User: The target is the bacterial phosphocarrier protein HPr: MVSRIIEITNKSGLHVRPAARLSKAAEHCSSKVEIVYEGTVINAKSLLNIVSKAIAKGTEVELRCTGTNEEEDLEYMAEAFQNLE

The starting nanobody, numbered sequentially along its chain, is: QVQLQESGGGLVQAGGSLRLSCAASRSSSVFYRMNWYRQPPGMQRELVATIRSKRNINYADSVKGRFTISRDRARNTVYLQMNSLKPEDTGVYYCNAHVLNLDTGEYEDYWGQGTQVTVSS

Backbone model:
């Protein structure tokens, strides 16, 4: 398992559209992709799980990747967070 | 969609160095893999270098030890540092990217227009 702290910088936060983009990126990862927020582990491959937490701009979350390609998937997902809007 | 723009080509004497840059436009996309190709005069385009991550980089045998690919994610730019250039390195160098479109969920393939590198003896 590898992880990185990510600040949510896009204007809308993880609203429906940014969350959909994020879950699409996660679906293309072979790793398990999780977002940790306020002690809750969110499945990043689930749009509904992401949206349900209403994570706002300026929030810090932990991005976790677990799997054979976890280091590559972590870099890939970090880039996805920069391209949500 | 995504636009790729190469720069840094030119005329250089054998033994010299050049640094190529490929700037990518930002969009709702993730750059999965970025490549440099070259097309020598009268020949088919050939792969020179591939980068997926800092730990997943590959080179053609003909350029190993002389060329270095790197990526600046903040500037959305990939570089090719070319040292110890030889006349056989002459050709048009193309940037290529395999990109995930975050709106469609589909992979797409984009090419730059190319930059000429000429190595004289």
């Amino acid at each position: 398992m590898v992880s990185r702290i990510i600040e949510i910088t896009n204007k809308s936060g993880l609203h429906v559209r940014p969350a959909a983009r994020l879950s699409k990126a996660a679906e293309h990862c072979s790793s398990k992709v999780e977002i940790v927020y306020e002690g809750t582990v969110i499945n990043a491959k689930s749009l509904l799980n992401i949206v349900s937490k209403a994570i706002a701009k300026g929030t810090e979350v932990e991005l976790r990747c677990t799997g054979t390609n976890e280091e590559e998937d972590l870099e890939y997902m970090a880039e996805a967070f920069q391209n949500l809007e | 969609q995504v636009q790729l723009q190469e720069s840094g080509g030119g005329l250089v004497q054998a033994g010299g160095s050049l640094r190529l840059s490929c700037a990518a436009s930002r969009s709702s996309s993730v750059f999965y893999r970025m490549n440099w190709y070259r097309q020598p005069p009268g020949m088919q385009r050939e792969l020179v270098a591939t980068i997926r991550s800092k730990r997943n980089i590959n080179y053609a045998d003909s350029v190993k030890g002389r060329f270095t690919i790197s990526r600046d994610r903040a500037r959305n730019t990939v570089y090719l540092q070319m040292n110890s250039l030889k006349p056989e390195d002459t050709g048009v160098y193309y940037c290529n990217a395999h990109v995930l479109n975050l709106d469609t969920g589909e992979y797409e393939d984009y090419w730059g227009q190319g930059t000429q590198v000429t190595v004289s003896s």

Model: All structures here are computer models, and the effects on binding are predicted by scoring their interfaces, not measured.

User: The first trial makes V30Y and F31Y in the binder's CDR1. Val30 nestles against the target's Tyr76, Glu79 and Ala80, and Phe31's backbone hydrogen-bonds to Glu79. How does it fare?

Model: It scores below the starting design, and no reliable binding pose emerges. Tyrosine may be too large for valine's site, though either substitution could be responsible.

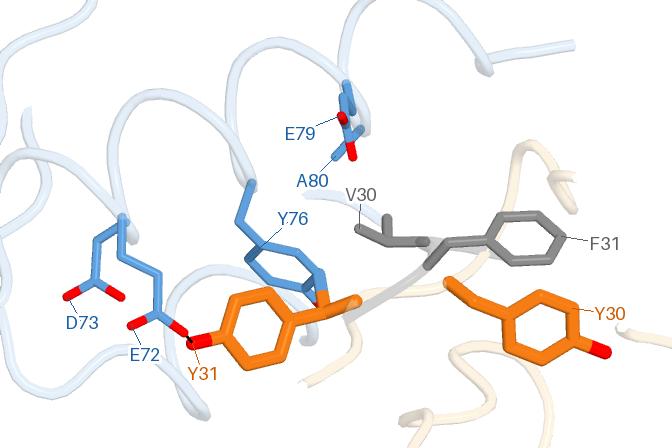
V30Y and F31Y near target Tyr76, Glu79 and Ala80, with old side chains gray, new ones orange and target residues blue. Only one of the repeated predictions is pictured each time, with dashes for its possible hydrogen bonds; the text follows the consensus of the predictions, so the two can differ.

User: What about S28T with R55K? Ser28 hydrogen-bonds to target Arg21, while Arg55 in CDR2 lies against Glu71 and forms a salt bridge with it.

Model: This scores far above the start and becomes the running best. Thr28 trades the hydrogen bond for packing against Arg21 and Glu85, and Lys55 keeps the salt bridge. Threonine's extra methyl group may improve the fit, but its share isn't isolated.

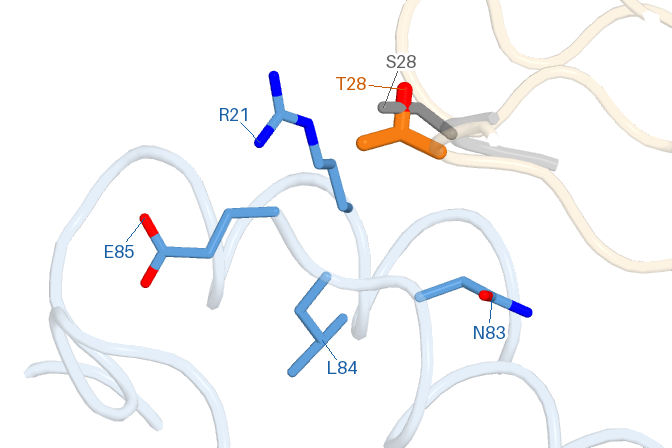
S28T beside target Arg21 and Glu85.

User: Next come K55R and L102Q. Lys55 pairs with target Glu71, and Leu102 in CDR3 rests against Arg21 and Ala25.

Model: The variant falls far below the running best and has no dependable pose. Arg55 bridged to Glu71 in the starting design, so suspicion leans toward glutamine, a polar replacement for a hydrophobic contact.

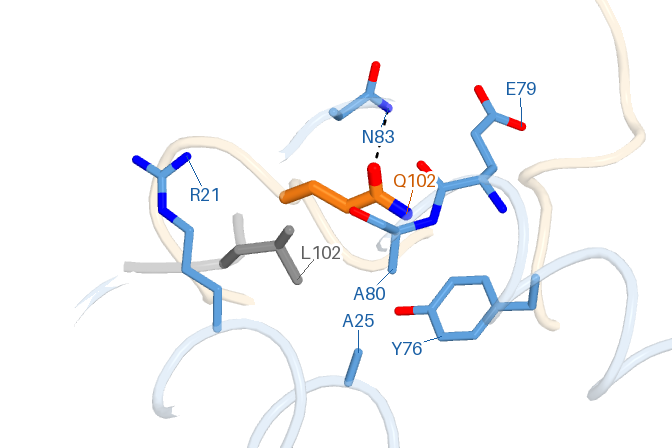
L102Q near target Arg21 and Ala25.

User: And F31Y with D103E? Phe31's backbone bonds to target Glu79, while Asp103 has a salt bridge to Arg21 and a backbone hydrogen bond to Lys24.

Model: It scores far below the running best, and the model cannot place it with confidence. Glutamate's extra length might misalign the charge pair, but Tyr31 has now appeared in both this and an earlier unsettled variant.

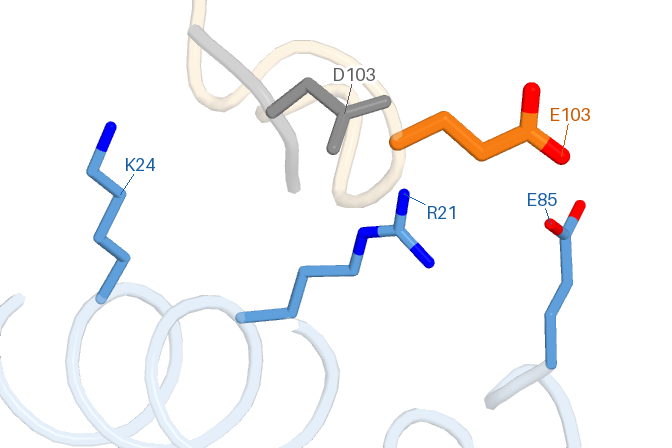
D103E beside target Arg21 and Lys24.

User: How do S29T and R52K do? Ser29's backbone hydrogen-bonds to target Asn83, and Arg52 lies against Glu72 in a salt bridge.

Model: They score above the running best, and both are carried forward. Thr29 keeps the backbone bond, while Lys52 only grazes Glu72. Binder Ser53 now sits against Glu72 and Tyr107 gains a hydrogen bond to His28, though Tyr32 and Leu100 ease away from Tyr76. Those gains may outweigh the lost salt bridge.

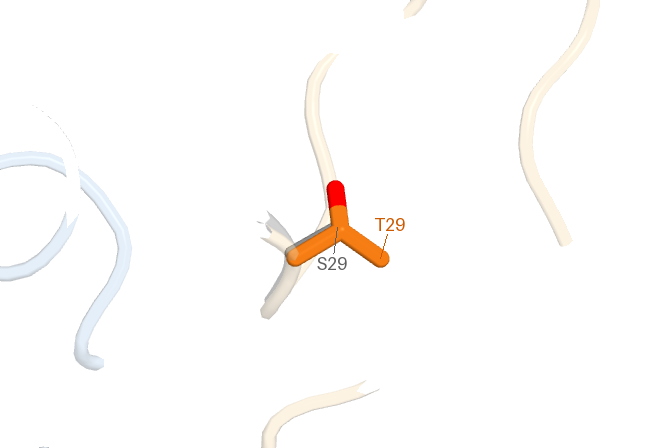
S29T, with no target residue close enough to draw.

User: Now K54R and T104L. Lys54 only brushes target Glu75, and Thr104 does the same with Lys24.

Model: The pair lands far below the running best. Both new residues remain marginal. Some packing appears elsewhere, but binder Thr28 loses Glu85 and Tyr107 loses its hydrogen bond to His28, so the cost may be indirect.

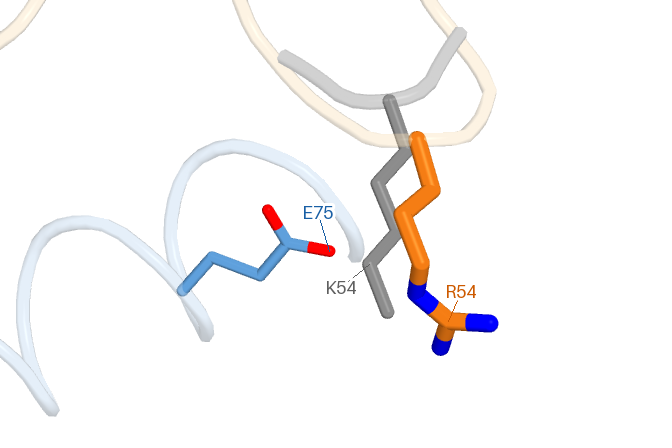
K54R near target Glu75.

User: What happens with R26H and Y32I in CDR1? Arg26 hardly reaches target Asn83, and Tyr32 has no consistent contact.

Model: This scores above the running best and takes its place. His26 settles against Asn83 and hydrogen-bonds to the backbone of Glu85, while Ile32 lies against His28 and Tyr76. Binder Leu100 and Gly105 loosen their hold on His28, but engaging two nearly idle positions plausibly more than compensates.

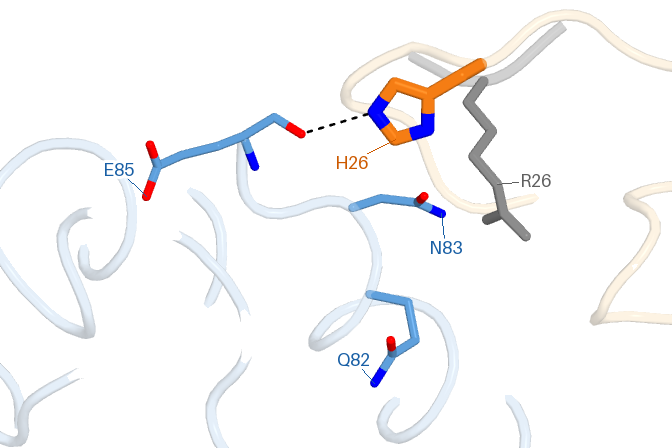
R26H beside target Gln82, Asn83 and Glu85.

User: Then T29K with L100F? Thr29 has its backbone bond to target Asn83, and Leu100 skims Lys24, Ala25, His28 and Tyr76.

Model: That puts the design far below the running best. Phe100 does press against Lys24 and His28, but Lys29 loses the backbone bond and only grazes Glu79 and Asn83. The added packing may not make up for a disturbed CDR1.

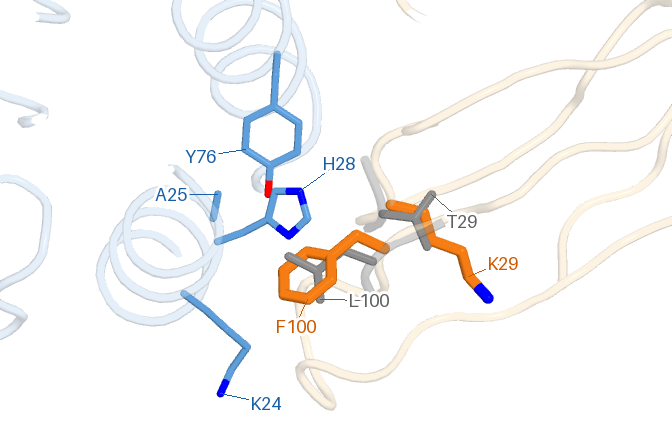
L100F and T29K, with target Lys24, Ala25, His28 and Tyr76.

User: What of I32Y and M34F? Ile32 contacts target His28 and Tyr76, while Met34 makes no lasting contact.

Model: They score below the running best. Tyr32 keeps only Tyr76, and Phe34 stays off the target. Binder Leu100 and Gly105 recover His28, but Ser53 and Lys55 lose packing against Glu72 and Glu71. Compact isoleucine may suit this site better, though Phe34 could also shift the loops.

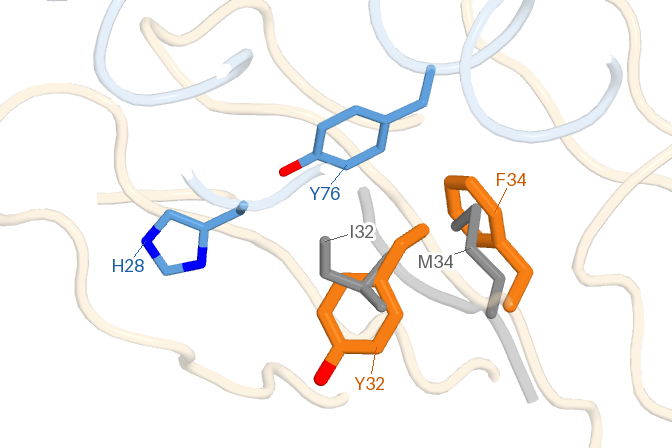
I32Y and M34F, with target His28 and Tyr76.

User: Suppose T28S and K52R restore two starting residues. Thr28 sits against target Arg21 and Glu85, and Lys52 is just within reach of Glu72.

Model: The result is far below the running best. Ser28 hydrogen-bonds to Arg21 but gives up the packing. Arg52 doesn't recover its salt bridge, and binder Ser53 loses a hydrogen bond to Glu72. This supports keeping threonine and lysine, without separating their effects.

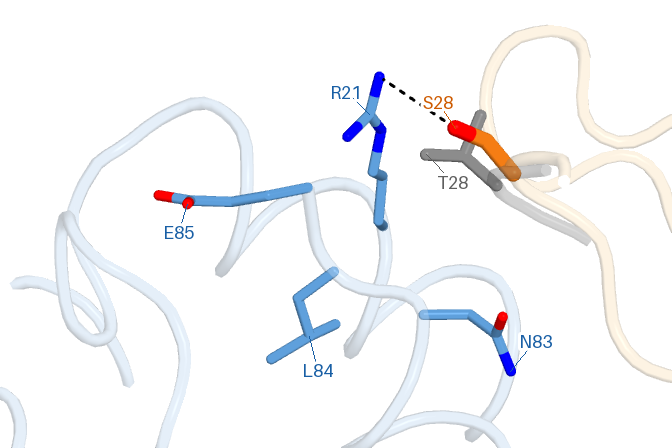
T28S beside target Arg21 and Glu85.

User: How about T29I and G105S? Thr29 bonds to target Asn83 through its backbone, and Gly105 lightly touches Lys24.

Model: This trial scores far below the running best. Ile29 and Ser105 keep those same contacts, so the interface doesn't explain the drop. The loops might depend on threonine's hydroxyl or glycine's flexibility for their shape.

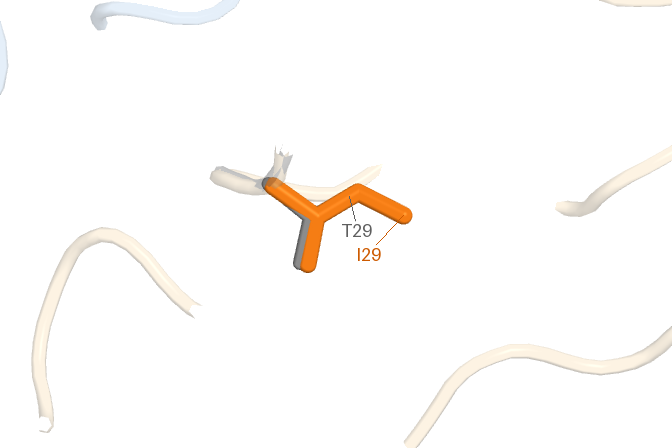
T29I, with no target residue near enough to show.

User: Next are S53Y and L102I. Ser53 sits against target Glu72 and hydrogen-bonds to it, and Leu102 covers Arg21 and Ala25.

Model: They score far below the running best, with no trustworthy pose. Tyrosine may crowd the space serine occupies, and isoleucine, though hydrophobic, branches differently from leucine. Either could spoil the fit.

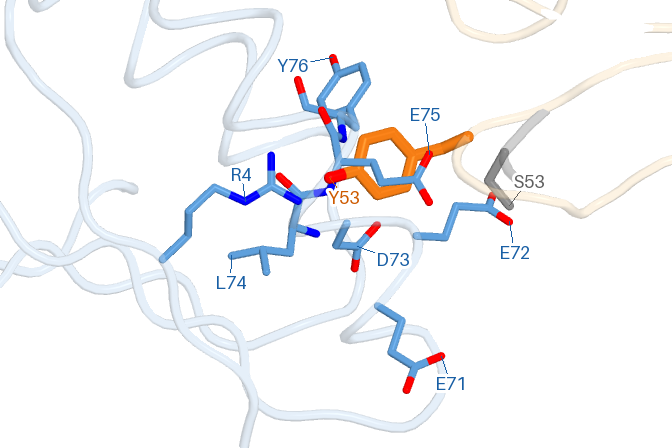
S53Y laid onto the earlier design's pose, near target Glu71, Glu72 and Glu75.

User: And V30T with L102D? Val30 lies against target Tyr76, Glu79 and Ala80, and Leu102 against Arg21 and Ala25.

Model: Far below the running best is where this lands, again without a settled pose. Both substitutions put polar groups into packed sites, probably at the cost of shedding water. Aspartate might be expected to pair with Arg21, but nothing here shows that benefit.

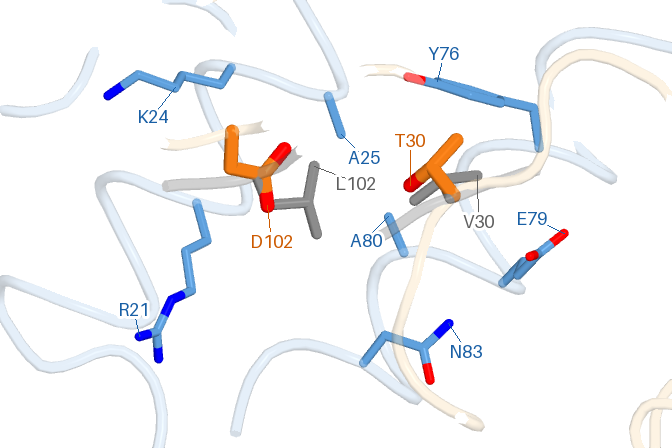
V30T and L102D laid onto the earlier design's pose, with target Arg21, Ala25, Tyr76, Glu79 and Ala80.

User: What do F31V and Y107H do? Phe31's backbone bonds to target Glu79, while Tyr107 in CDR3 rests against His28 and hydrogen-bonds to it.

Model: The variant scores about level with the running best and isn't kept. Val31 preserves the backbone bond, which needs no ring, while His107 only brushes His28. Binder His26 gains a hydrogen bond to Glu79, and the backbone bond to Asn83 passes from Thr29 to Thr28. Such gains may offset the losses, which include some packing by Ile32 and Lys55.

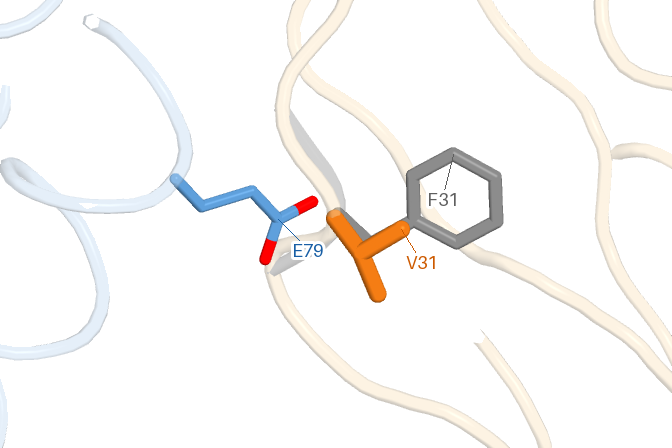
F31V beside target Glu79.

User: Now T28G and K55T. Thr28 contacts target Arg21 and Glu85, and Lys55 has its salt bridge with Glu71.

Model: Together they score below the running best. Gly28 has only faint contact with Arg21 and Asn83, Thr55 loses the salt bridge, and binder Thr29 loses its bond to Asn83. Removing both packing and a charge pair is the likely cost.

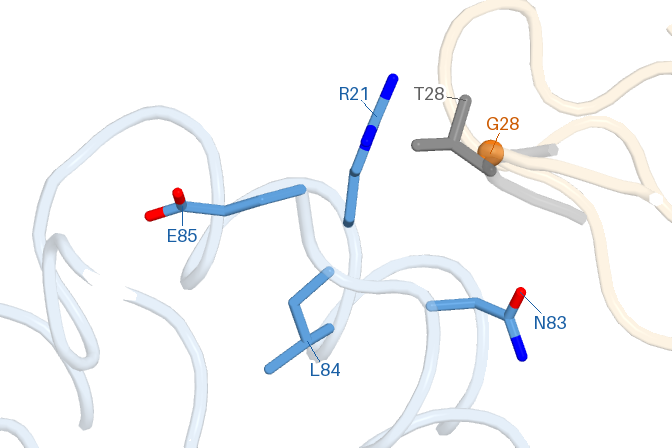
T28G near target Arg21, Asn83 and Glu85.

User: What about S27A with N56G? Ser27 grazes target Asn83, and Asn56 in CDR2 hydrogen-bonds to Glu72.

Model: This comes in below the running best. Ala27 remains peripheral, and Gly56 has no side chain to bond with Glu72, which may account for the decline. Binder Ile32 and Lys55 also lose some packing, although Leu100 regains His28.

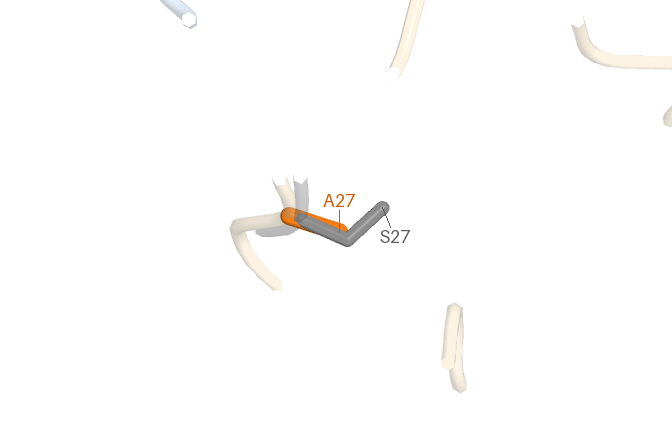
S27A, with no target residue within drawing range.

User: How do K52Y and L102E fare? Lys52 hardly contacts target Glu72, and Leu102 leans on Arg21 and Ala25.

Model: They fall far below the running best, and the pose is uncertain. Tyrosine removes a positive charge near an acidic patch, while glutamate replaces a hydrophobic contact. Every Leu102 replacement so far has lacked a reliable pose, though each came with another substitution.

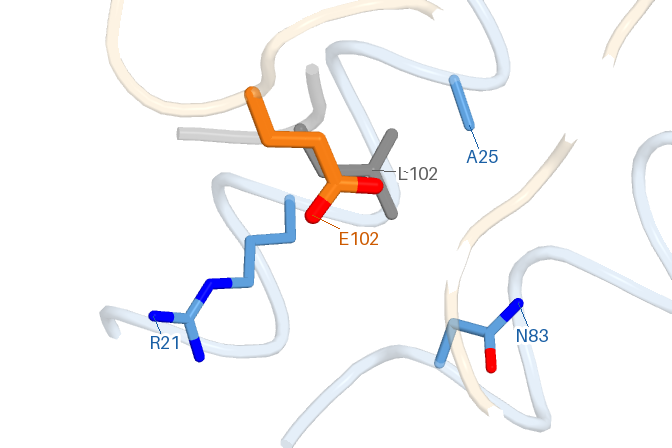
L102E laid onto the earlier design's pose, near target Arg21, Ala25 and Asn83.

User: And G105R with Y107F? Gly105 skims target Lys24, and Tyr107 lies against His28 with a hydrogen bond.

Model: The design scores far below the running best. Arg105 presses against Lys24, bringing like charges together, and Phe107 keeps the packing but lacks the hydroxyl to bond. Since His107 also lost that bond in a variant that held level, repulsion or the loss of glycine seems the likelier cause.

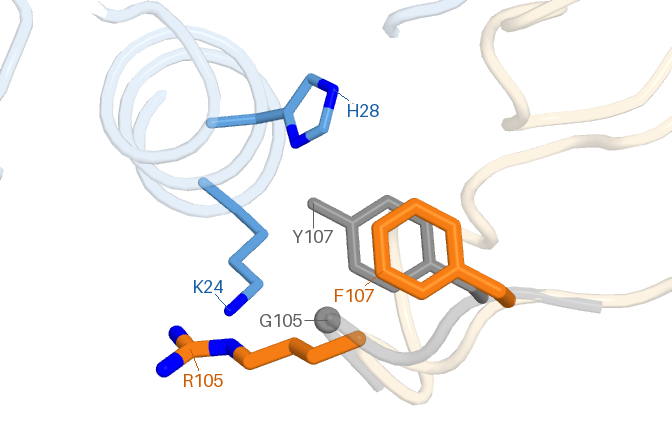
Y107F and G105R beside target Lys24 and His28.

User: Which design is best overall?

Model: The one carrying R26H, S28T, S29T, Y32I, R52K and R55K. It scores far above the start, with moderate confidence in its predicted interface.

Its sequence is: QVQLQESGGGLVQAGGSLRLSCAASHSTTVFIRMNWYRQPPGMQRELVATIKSKKNINYADSVKGRFTISRDRARNTVYLQMNSLKPEDTGVYYCNAHVLNLDTGEYEDYWGQGTQVTVSS

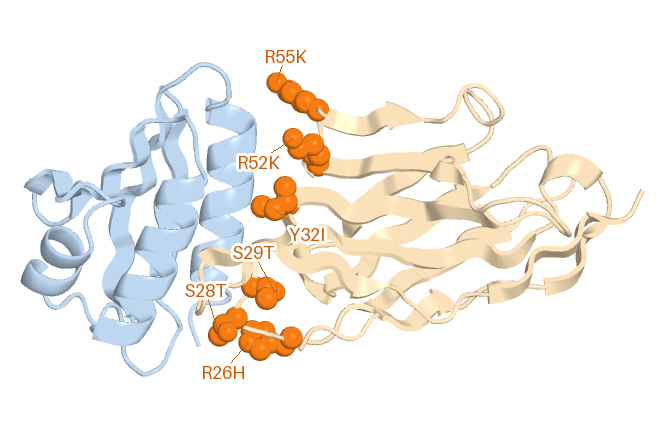
The whole final complex, with the target pale blue, the binder pale orange and side chains that differ from the start as orange spheres.

User: What does this target want from a binder?

Model: The predictions favor compact hydrophobic side chains against its helices: binder Val30 on Tyr76, Glu79 and Ala80, Ile32 on His28 and Tyr76, and Leu102 on Arg21 and Ala25. Around the target's C-terminal Asn83 and Glu85, they favor His26, Thr28 and Thr29, with binder positions 29 and 31 contributing backbone hydrogen bonds.

The target's acidic face suits positive charges and hydrogen-bond donors. Binder Lys55 pairs with Glu71, Ser53 and Asn56 bond to Glu72, and Lys52 sits nearby. Framework Arg71 and Arg73, never varied, bridge to Glu79, with Arg73 also reaching Glu75. In CDR3, Asp103 complements target Arg21, and Tyr107 bonds to His28.

The predictions disfavor tyrosine at binder positions 30, 31, 52 and 53, replacing Leu102 or Gly105, and placing positive charge beside target Lys24. Because substitutions always came in pairs, each preference remains an inference.